Nanobody mutations at the surface of CutA

The target is the divalent-cation tolerance protein CutA: MLSSYVVILTTTPSRDVSLKIARELVERKLVACVNIIPGVYSVYTWKGKVEEAQEELLIMKTKRELIKEVIKLVKELHPYEVPEIISLNISEGYEEYLKWIDEVVTIRR

The starting binder is a nanobody (VHH): EVQLVESGGGLVKPGGSLRLSCAASGFTMSKSWNFWFRQAPGKEREFVSAIYKRRITYYADSVKGRFTISRDNAKNSLYLQMNSLRAEDTAVYYCVTWLQKGRGVDEYWGQGTLVTVSS

Here is the predicted structure of the unmutated complex.
Amino acid sequence: MLSSYVVILTTTPSRDVSLKIARELVERKLVACVNIIPGVYSVYTWKGKVEEAQEELLIMKTKRELIKEVIKLVKELHPYEVPEIISLNISEGYEEYLKWIDEVVTIRR
Amino acid sequence: EVQLVESGGGLVKPGGSLRLSCAASGFTMSKSWNFWFRQAPGKEREFVSAIYKRRITYYADSVKGRFTISRDNAKNSLYLQMNSLRAEDTAVYYCVTWLQKGRGVDEYWGQGTLVTVSS
Repeated sequence: MLSSYVVILTTTPSRDVSLKIARELVERKLVACVNIIPGVYSVYTWKGKVEEAQEELLIMKTKRELIKEVIKLVKELHPYEVPEIISLNISEGYEEYLKWIDEVVTIRR
Repeated sequence: EVQLVESGGGLVKPGGSLRLSCAASGFTMSKSWNFWFRQAPGKEREFVSAIYKRRITYYADSVKGRFTISRDNAKNSLYLQMNSLRAEDTAVYYCVTWLQKGRGVDEYWGQGTLVTVSS
């Protein structure tokens, strides 16, 4: 059984991009909270070569039902063609915090 | 080679309209962030409008309802329709794009086109 709560991760090239994505997600009630963590050192392959960059990590907390909508909006706002957007299940958590997620996000039908 | 070439600037009376164009070459505009910025004499550059890939547009408060950003993917061109122009809209207008480079972006600016709103 998967819980109804998830963490969604994405990385961004700058604070301006991080804030734009985070604010849009929270304002639209698609996520309850976004943590922005600076100082991410990324190592990756680009056009056949190993490259390095400094990025920021966004940690988004929301409900499983909203994953597809979050991915859609992050993809539209993200400057990368194929941005890193992945979800992790929250197995357990402080019950009152998880209930607060229910209160602040809106699932559209 | 990435190039952005603006056109359509000129002199117009208050209340008038102009349509700015930006022709892009060396990249596909629909895969990038595209912006209009402007710089009035003696002022810092300021954000005017953005179009993010296909769907999402943004406007500075000072131009909302008067300006419309659009993009023609077939012509690889960006546009700014400017209506109800005011003297404070006088500025050099720049086409700007962010292109992905690995896990980062490079910022490219056109040469600018002058818009003068005067009686």

The site combines helix residues of CutA (V17, K20, E24, E76, L77), a loop running from H78 to E84, and strand residues including Y44, W46 and E55. The nanobody's first two binding loops, CDR1 and CDR2, meet the helices and the start of that loop, while CDR3 reaches across to the strands. Numbering is sequential along each chain and follows no antibody scheme.

All structures and outcomes here are computed predictions, and none comes from an experiment. Each step mutates the best nanobody so far, called the parent, and is compared with it.

1. What does G102->V + G104->L do in CDR3? Predicted binding is much weaker. In the parent, G102 lightly touches target Y44, W46, E51 and Y80, and G104 lies by target P13 and Y80. With both replaced, the model cannot place the nanobody reliably. The loop may need glycine's small size or backbone freedom, though this pair cannot show where.

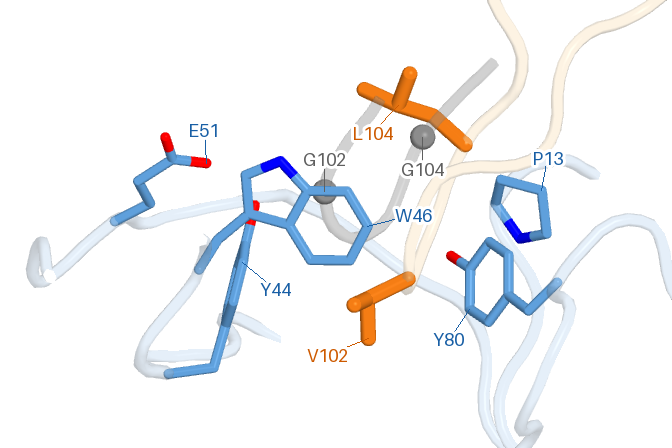
G102->V + G104->L is laid onto the parent's pose near target P13, Y44, W46 and Y80, with old side chains gray, new ones orange and target residues blue. In every panel, a dashed line is a polar contact in that particular model; a bond that most other predictions lack is treated as absent in the text.

2. How does R54->A + I56->N fare in CDR2? It is predicted to be harmless, but brings no gain, so the parent stays. Position 54 loses a glancing contact with target E76, and N56 only brushes target L77 where isoleucine rested against it. Binder V105 picks up target P13. Neither original side chain seems essential in this parent.

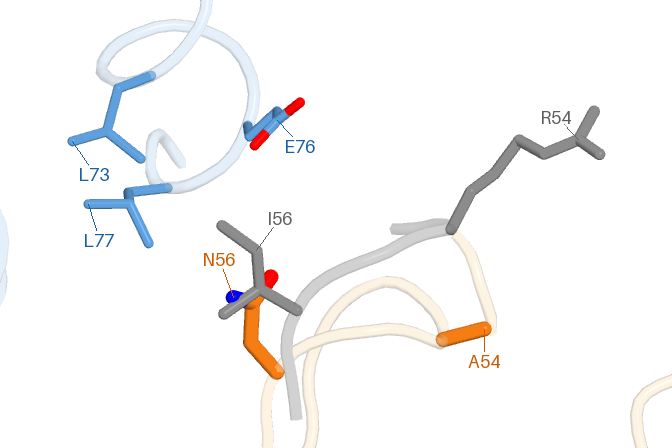
R54->A + I56->N is shown with target L73, E76 and L77.

3. What follows from Y52->F + Q100->M? The design is far less likely to bind, by the model, and has no dependable pose. The parent's Y52 lies against target K20 and L77, while its Q100 meets target W46 and Y80 and hydrogen bonds to the E81 backbone. Both mutations remove polar groups, and either could be responsible.

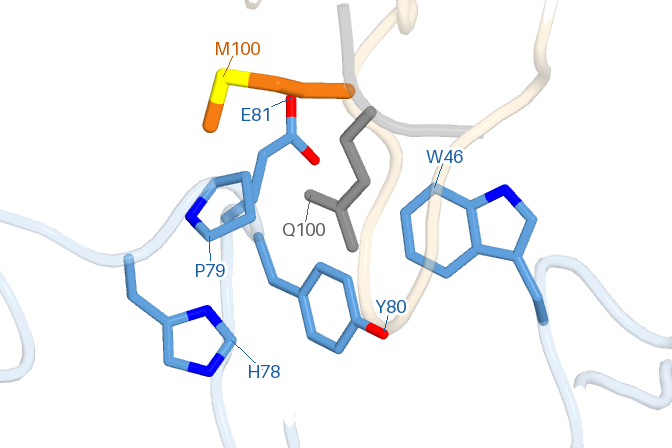
Q100->M is shown with target W46, P79, Y80 and E81.

4. How does CDR3 respond to G102->V + R103->Y? The modelled interface deteriorates sharply, leaving no clear binding pose. The parent's R103 forms salt bridges with target E55 and E84 and a hydrogen bond with target T11. Tyrosine cannot supply that positive charge, but valine at 102 is again present and may contribute to the loss.

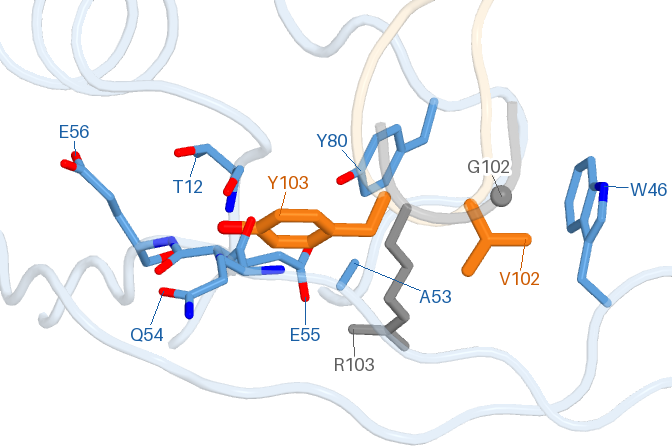
G102->V + R103->Y is overlaid on the parent's pose beside target W46, E55 and Y80.

5. What does W33->F do in CDR1? Predicted binding is stronger, and this becomes the parent. Tryptophan contacts target V17, L77 and P79 and donates a hydrogen bond to the L77 backbone. Phenylalanine gives up that bond and sits against target L77, H78 and P79. Binder Y52 and K53 also lose contacts with target K20 and K75, respectively. The smaller ring may simply fit this nonpolar patch more comfortably.

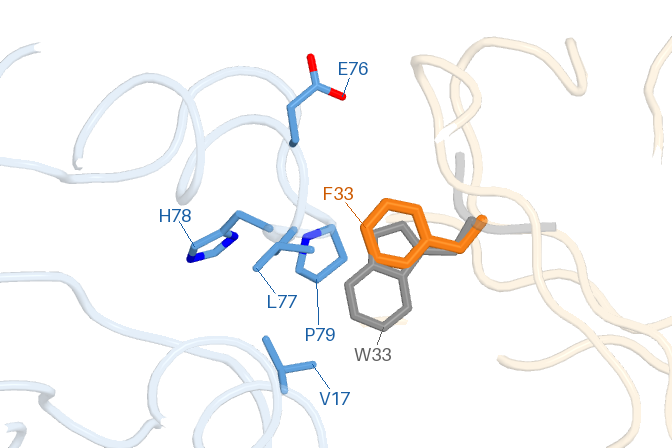
W33->F is shown with target V17, L77, H78 and P79.

6. What comes of G104->I on its own? Predicted binding is about the same, and the parent is retained. Like glycine, isoleucine only grazes target P13 and Y80, now with A53 as well, while binder V105 gains contact with target P13. There appears to be room for a side chain here, but little for it to grip.

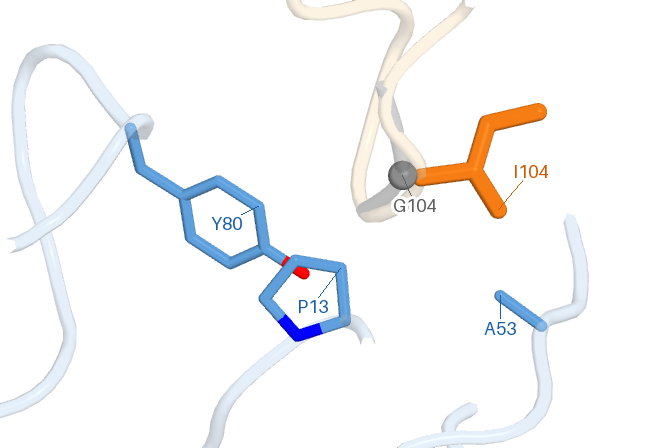
G104->I is shown beside target P13, A53 and Y80.

7. And G102->F, two residues earlier in the loop? It is expected to reduce affinity greatly. Glycine sits lightly by target Y44, W46, E51 and Y80, and with phenylalanine the model finds no convincing complex. Aromatic neighbours might seem to invite another ring, but this single mutation suggests that the space is too tight or the loop's shape depends on glycine.

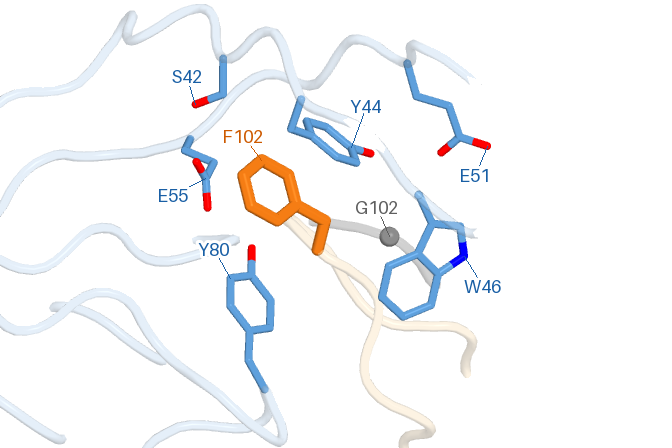
G102->F is laid onto the parent's pose among target Y44, W46, E51 and Y80.

8. Where does F33->A + G102->L lead? Predicted binding falls steeply, and the pose becomes uncertain. Alanine removes the ring that covers target L77, H78 and P79, while leucine adds bulk near target Y44 and W46. Given step 7, the mutation at 102 could be enough, so the cost of alanine remains unknown.

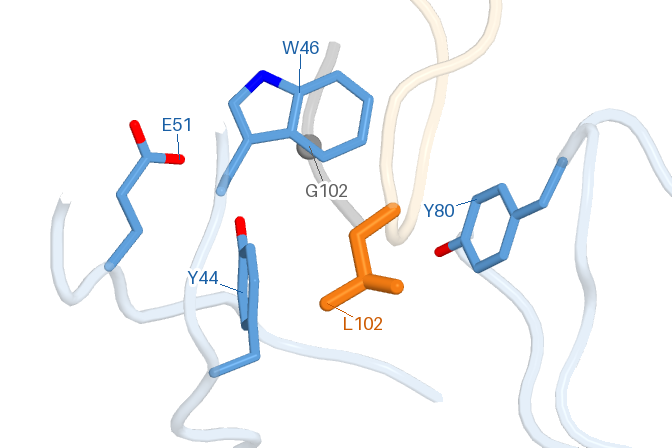
G102->L is overlaid on the parent's pose with target Y44, W46, E51 and Y80.

9. What is the effect of Y58->D + G104->I? The modelled interface improves, and both mutations enter the parent. In CDR2, Y58 lies on target K20, E24 and L77 and hydrogen bonds to E24. Aspartate instead makes a salt bridge with target K20, despite the like charge of E24 nearby. Binder Y52 regains target K20, and binder K31 pairs with target E81. Since G104->I alone is neutral on the same parent, D58 is the likelier source of the gain.

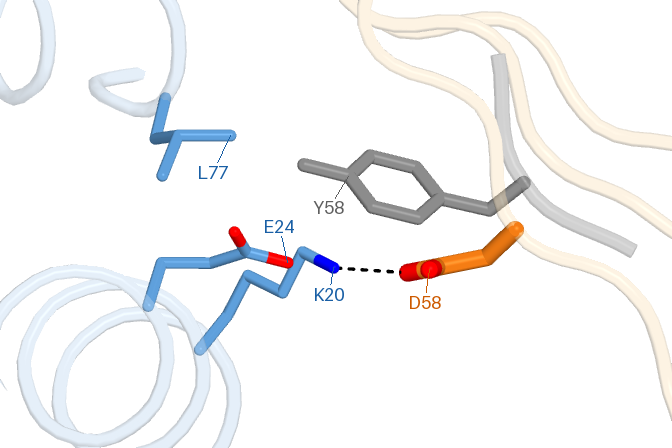
Y58->D is shown with target K20, E24 and L77.

10. How does CDR2 take R55->G + I56->L? The pair is predicted to be harmful. In the parent, the backbones of both residues hydrogen bond to target E76. Those bonds disappear, as does the one from binder R54, although leucine still rests on target L77. A more flexible residue at 55 or different branching at 56 may unsettle the turn that holds the glutamate.

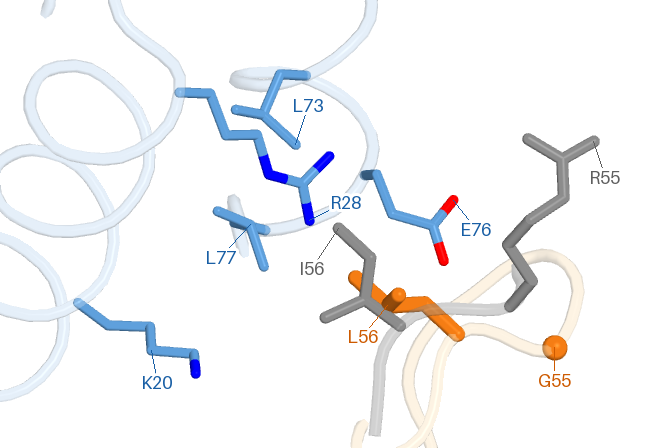
R55->G + I56->L is shown with target L73, E76 and L77.

11. What happens with R55->K + R103->L? Predicted binding is weaker. K55 preserves the backbone bond to target E76, and L103 still lies against target Y44, E55 and Y80. Gone are the salt bridges to target E55 and E84 and the hydrogen bond to T11. This points to the loss of arginine's charged tip at 103, though neither mutation is tested alone.

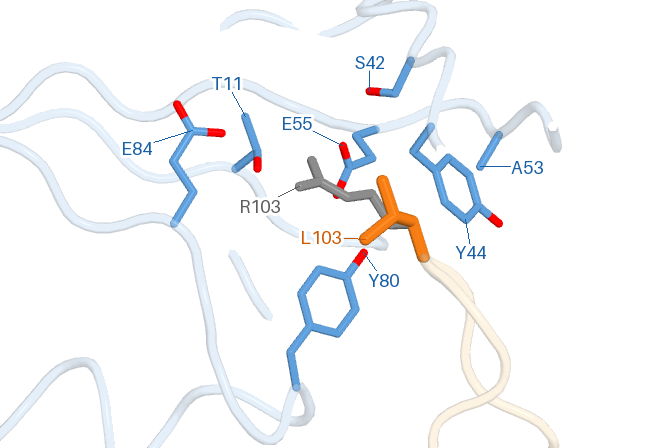
R103->L is shown with target T11, Y44, E55, Y80 and E84.

12. What does Y52->D do to the design? It makes binding much less likely, by the model, and no reliable pose emerges. The tyrosine ring spans target K20 and L77. Aspartate could in principle pair with the lysine, but it is short and a poor partner for leucine, so this position probably needs a broad packing surface.

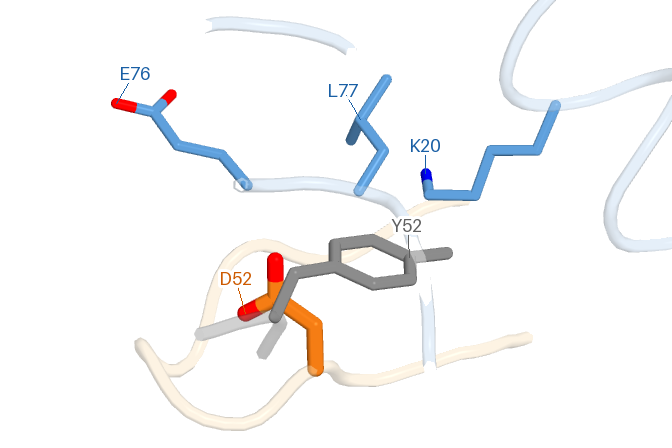
Y52->D is shown near target K20, E76 and L77.

13. How does R103->Y + I104->L compare with the parent? Expected affinity is far lower. Y103 settles against target Y44, W46, A53 and E55, even hydrogen bonding to E55, and L104 meets target A53 and Y80. However, arginine's salt bridges vanish, binder Q100 loses target W46, and binder K31 loses target E81. The new packing apparently cannot make up for these losses.

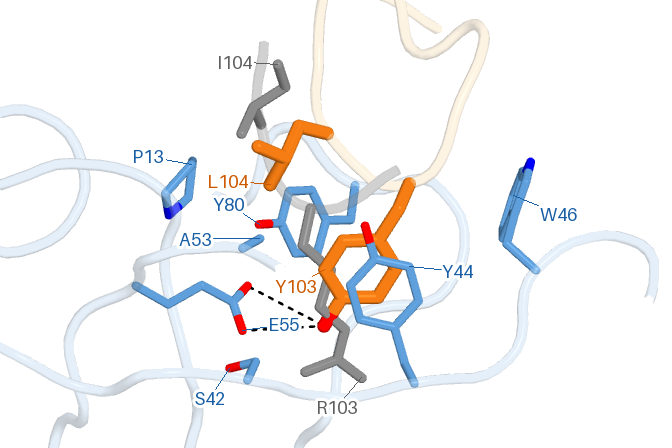
R103->Y + I104->L is shown with target Y44, W46, A53, E55 and Y80.

14. What results from K53->E + G102->N? The modelled interface deteriorates severely, with no trustworthy placement of the nanobody. The parent's K53 donates hydrogen bonds to the backbone of target H78 and Y80, which a negatively charged glutamate cannot do. Glycine 102 is also replaced, so the charge reversal cannot be judged separately.

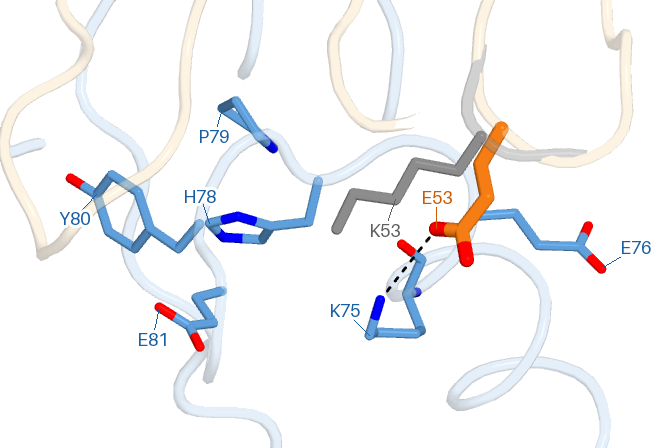
K53->E is shown with target E76, H78, P79 and Y80.

15. What about F33->I + Q100->G? Together they are expected to enhance affinity, and both are carried forward. I33 keeps only target P79 from the ring's contacts. G100 gives up glutamine's contacts with target W46, Y80 and E81 and bonds backbone to backbone with P79. Binder G102 now bonds to target E81 and binder V105 meets target Y80, although R103 loses its bonds to target T11 and Y44. The smaller residues may let CDR3 lie closer along the target loop, but their shares are unresolved.

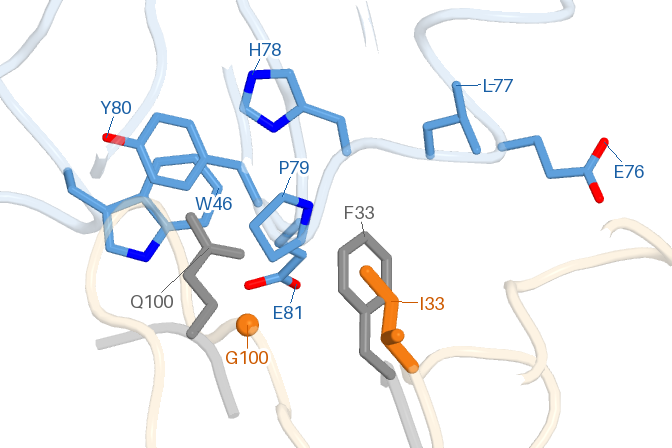
F33->I + Q100->G is shown with target W46, L77, P79, Y80 and E81.

16. How does Y52->F + G100->D play out? Predicted binding weakens. F52 keeps tyrosine's contacts with target K20 and L77. D100 reaches target Y80 and the E81 backbone, but the backbone bond to target P79 goes, along with binder G102's bonds to target E81. Disrupted backbone pairing is a plausible cause, though the missing hydroxyl at 52 may also matter.

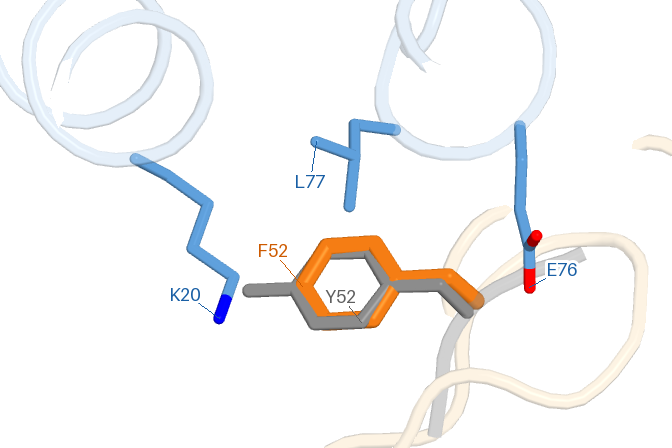
Y52->F is shown with target K20, E76 and L77.

17. What does the model make of R54->S + G102->R? It predicts the pair to be very harmful. S54 still hydrogen bonds to target E76, and R102 gains packing against target W46 and a salt bridge with E51. Those contacts look attractive, but they replace glycine's backbone bonds to target E81. The result fits the other losses seen when position 102 carries a side chain.

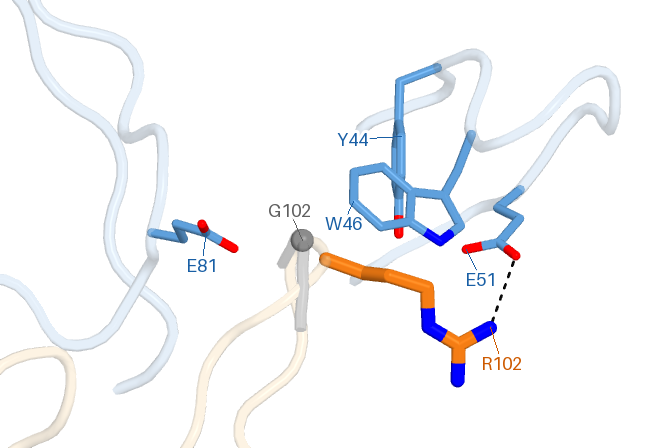
G102->R is shown with target Y44, W46, E51 and E81.

18. What changes with I56->H alone? The design is less likely to bind, by the model. Histidine keeps the backbone bond to target E76 and adds a hydrogen bond to target R28, but loses isoleucine's packing against L77. Binder K53 also loses contacts with target E76. The new polar bond seems insufficient to offset a poorer fit of the turn.

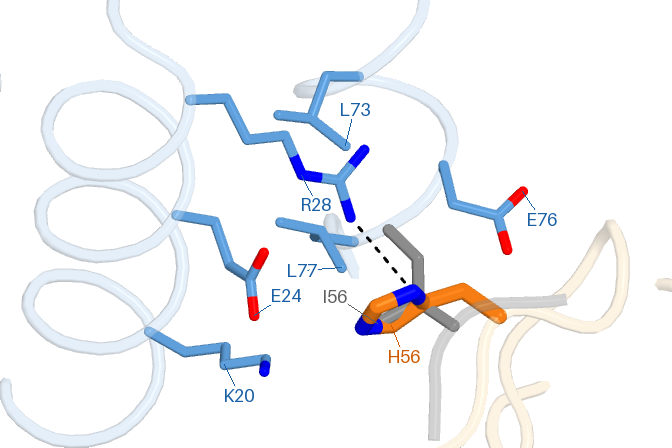
I56->H is shown with target R28, E76 and L77.

19. Where does R54->H + D58->K leave the interface? Predicted binding is far weaker. H54 stays engaged with target E76, though binder K53 again loses contacts there. K58 swaps the salt bridge with target K20 for one with E24. That looks like a fair trade, so the contacts do not readily explain the size of the drop.

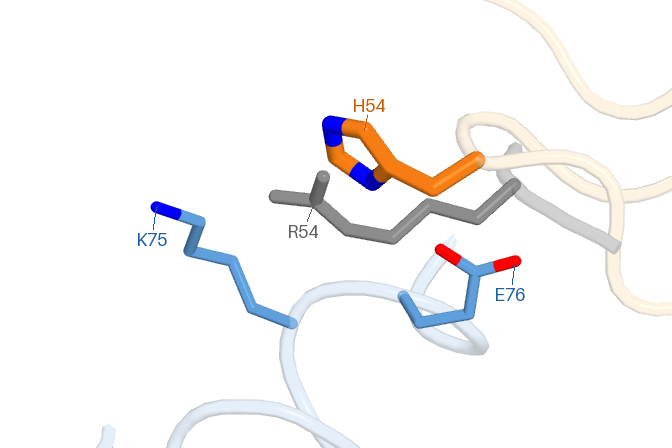
R54->H is shown beside target K75 and E76.

The best design overall is the parent from step 15, with predicted binding far stronger than the start's and a confidently modelled interface. Relative to the start, it carries W33->I + Y58->D + Q100->G + G104->I.

Its sequence is: EVQLVESGGGLVKPGGSLRLSCAASGFTMSKSINFWFRQAPGKEREFVSAIYKRRITDYADSVKGRFTISRDNAKNSLYLQMNSLRAEDTAVYYCVTWLGKGRIVDEYWGQGTLVTVSS

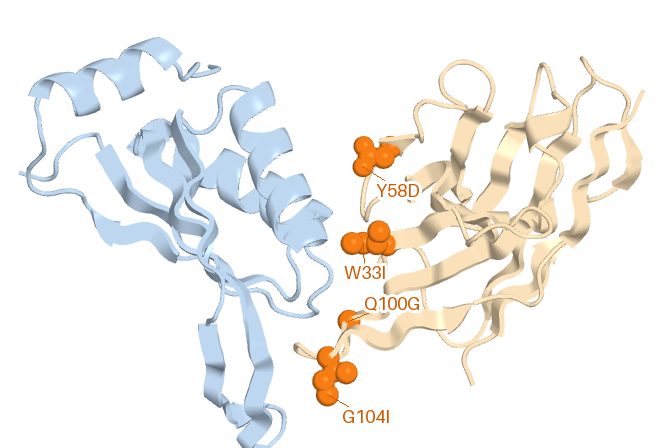
The whole final complex shows CutA in pale blue and the nanobody in pale orange, with side chains that differ from the start as orange spheres.

The predictions favor a binder that uses its backbone as well as its side chains. In CDR3, glycines at 100 and 102 pair with the backbone of target P79 and E81. Position 102 is the clearest place to avoid a side chain, since every variant with one fares far worse, although only phenylalanine is tested alone. Arginine is favored at 103, where it lies against target Y44 and Y80 and pairs with E55. Binder V105 adds nonpolar contact with target P79 and Y80, while position 104 accepts glycine or isoleucine.

In CDR2, the model favors a backbone from 53 to 56 that hydrogen bonds to target E76, with lysine at 53 reaching the backbone of target H78 and Y80. It also favors tyrosine at 52 and isoleucine at 56 against target L77, and aspartate at 58 facing target K20. In CDR1, a hydrophobic residue smaller than tryptophan suits position 33, over target P79. The predictions argue against aspartate at 52 and, less certainly, against reversing the charge at 53 or 58 or removing it at 103. They also caution against adding a side-chain contact at the expense of the backbone bonds to target E76, P79 and E81.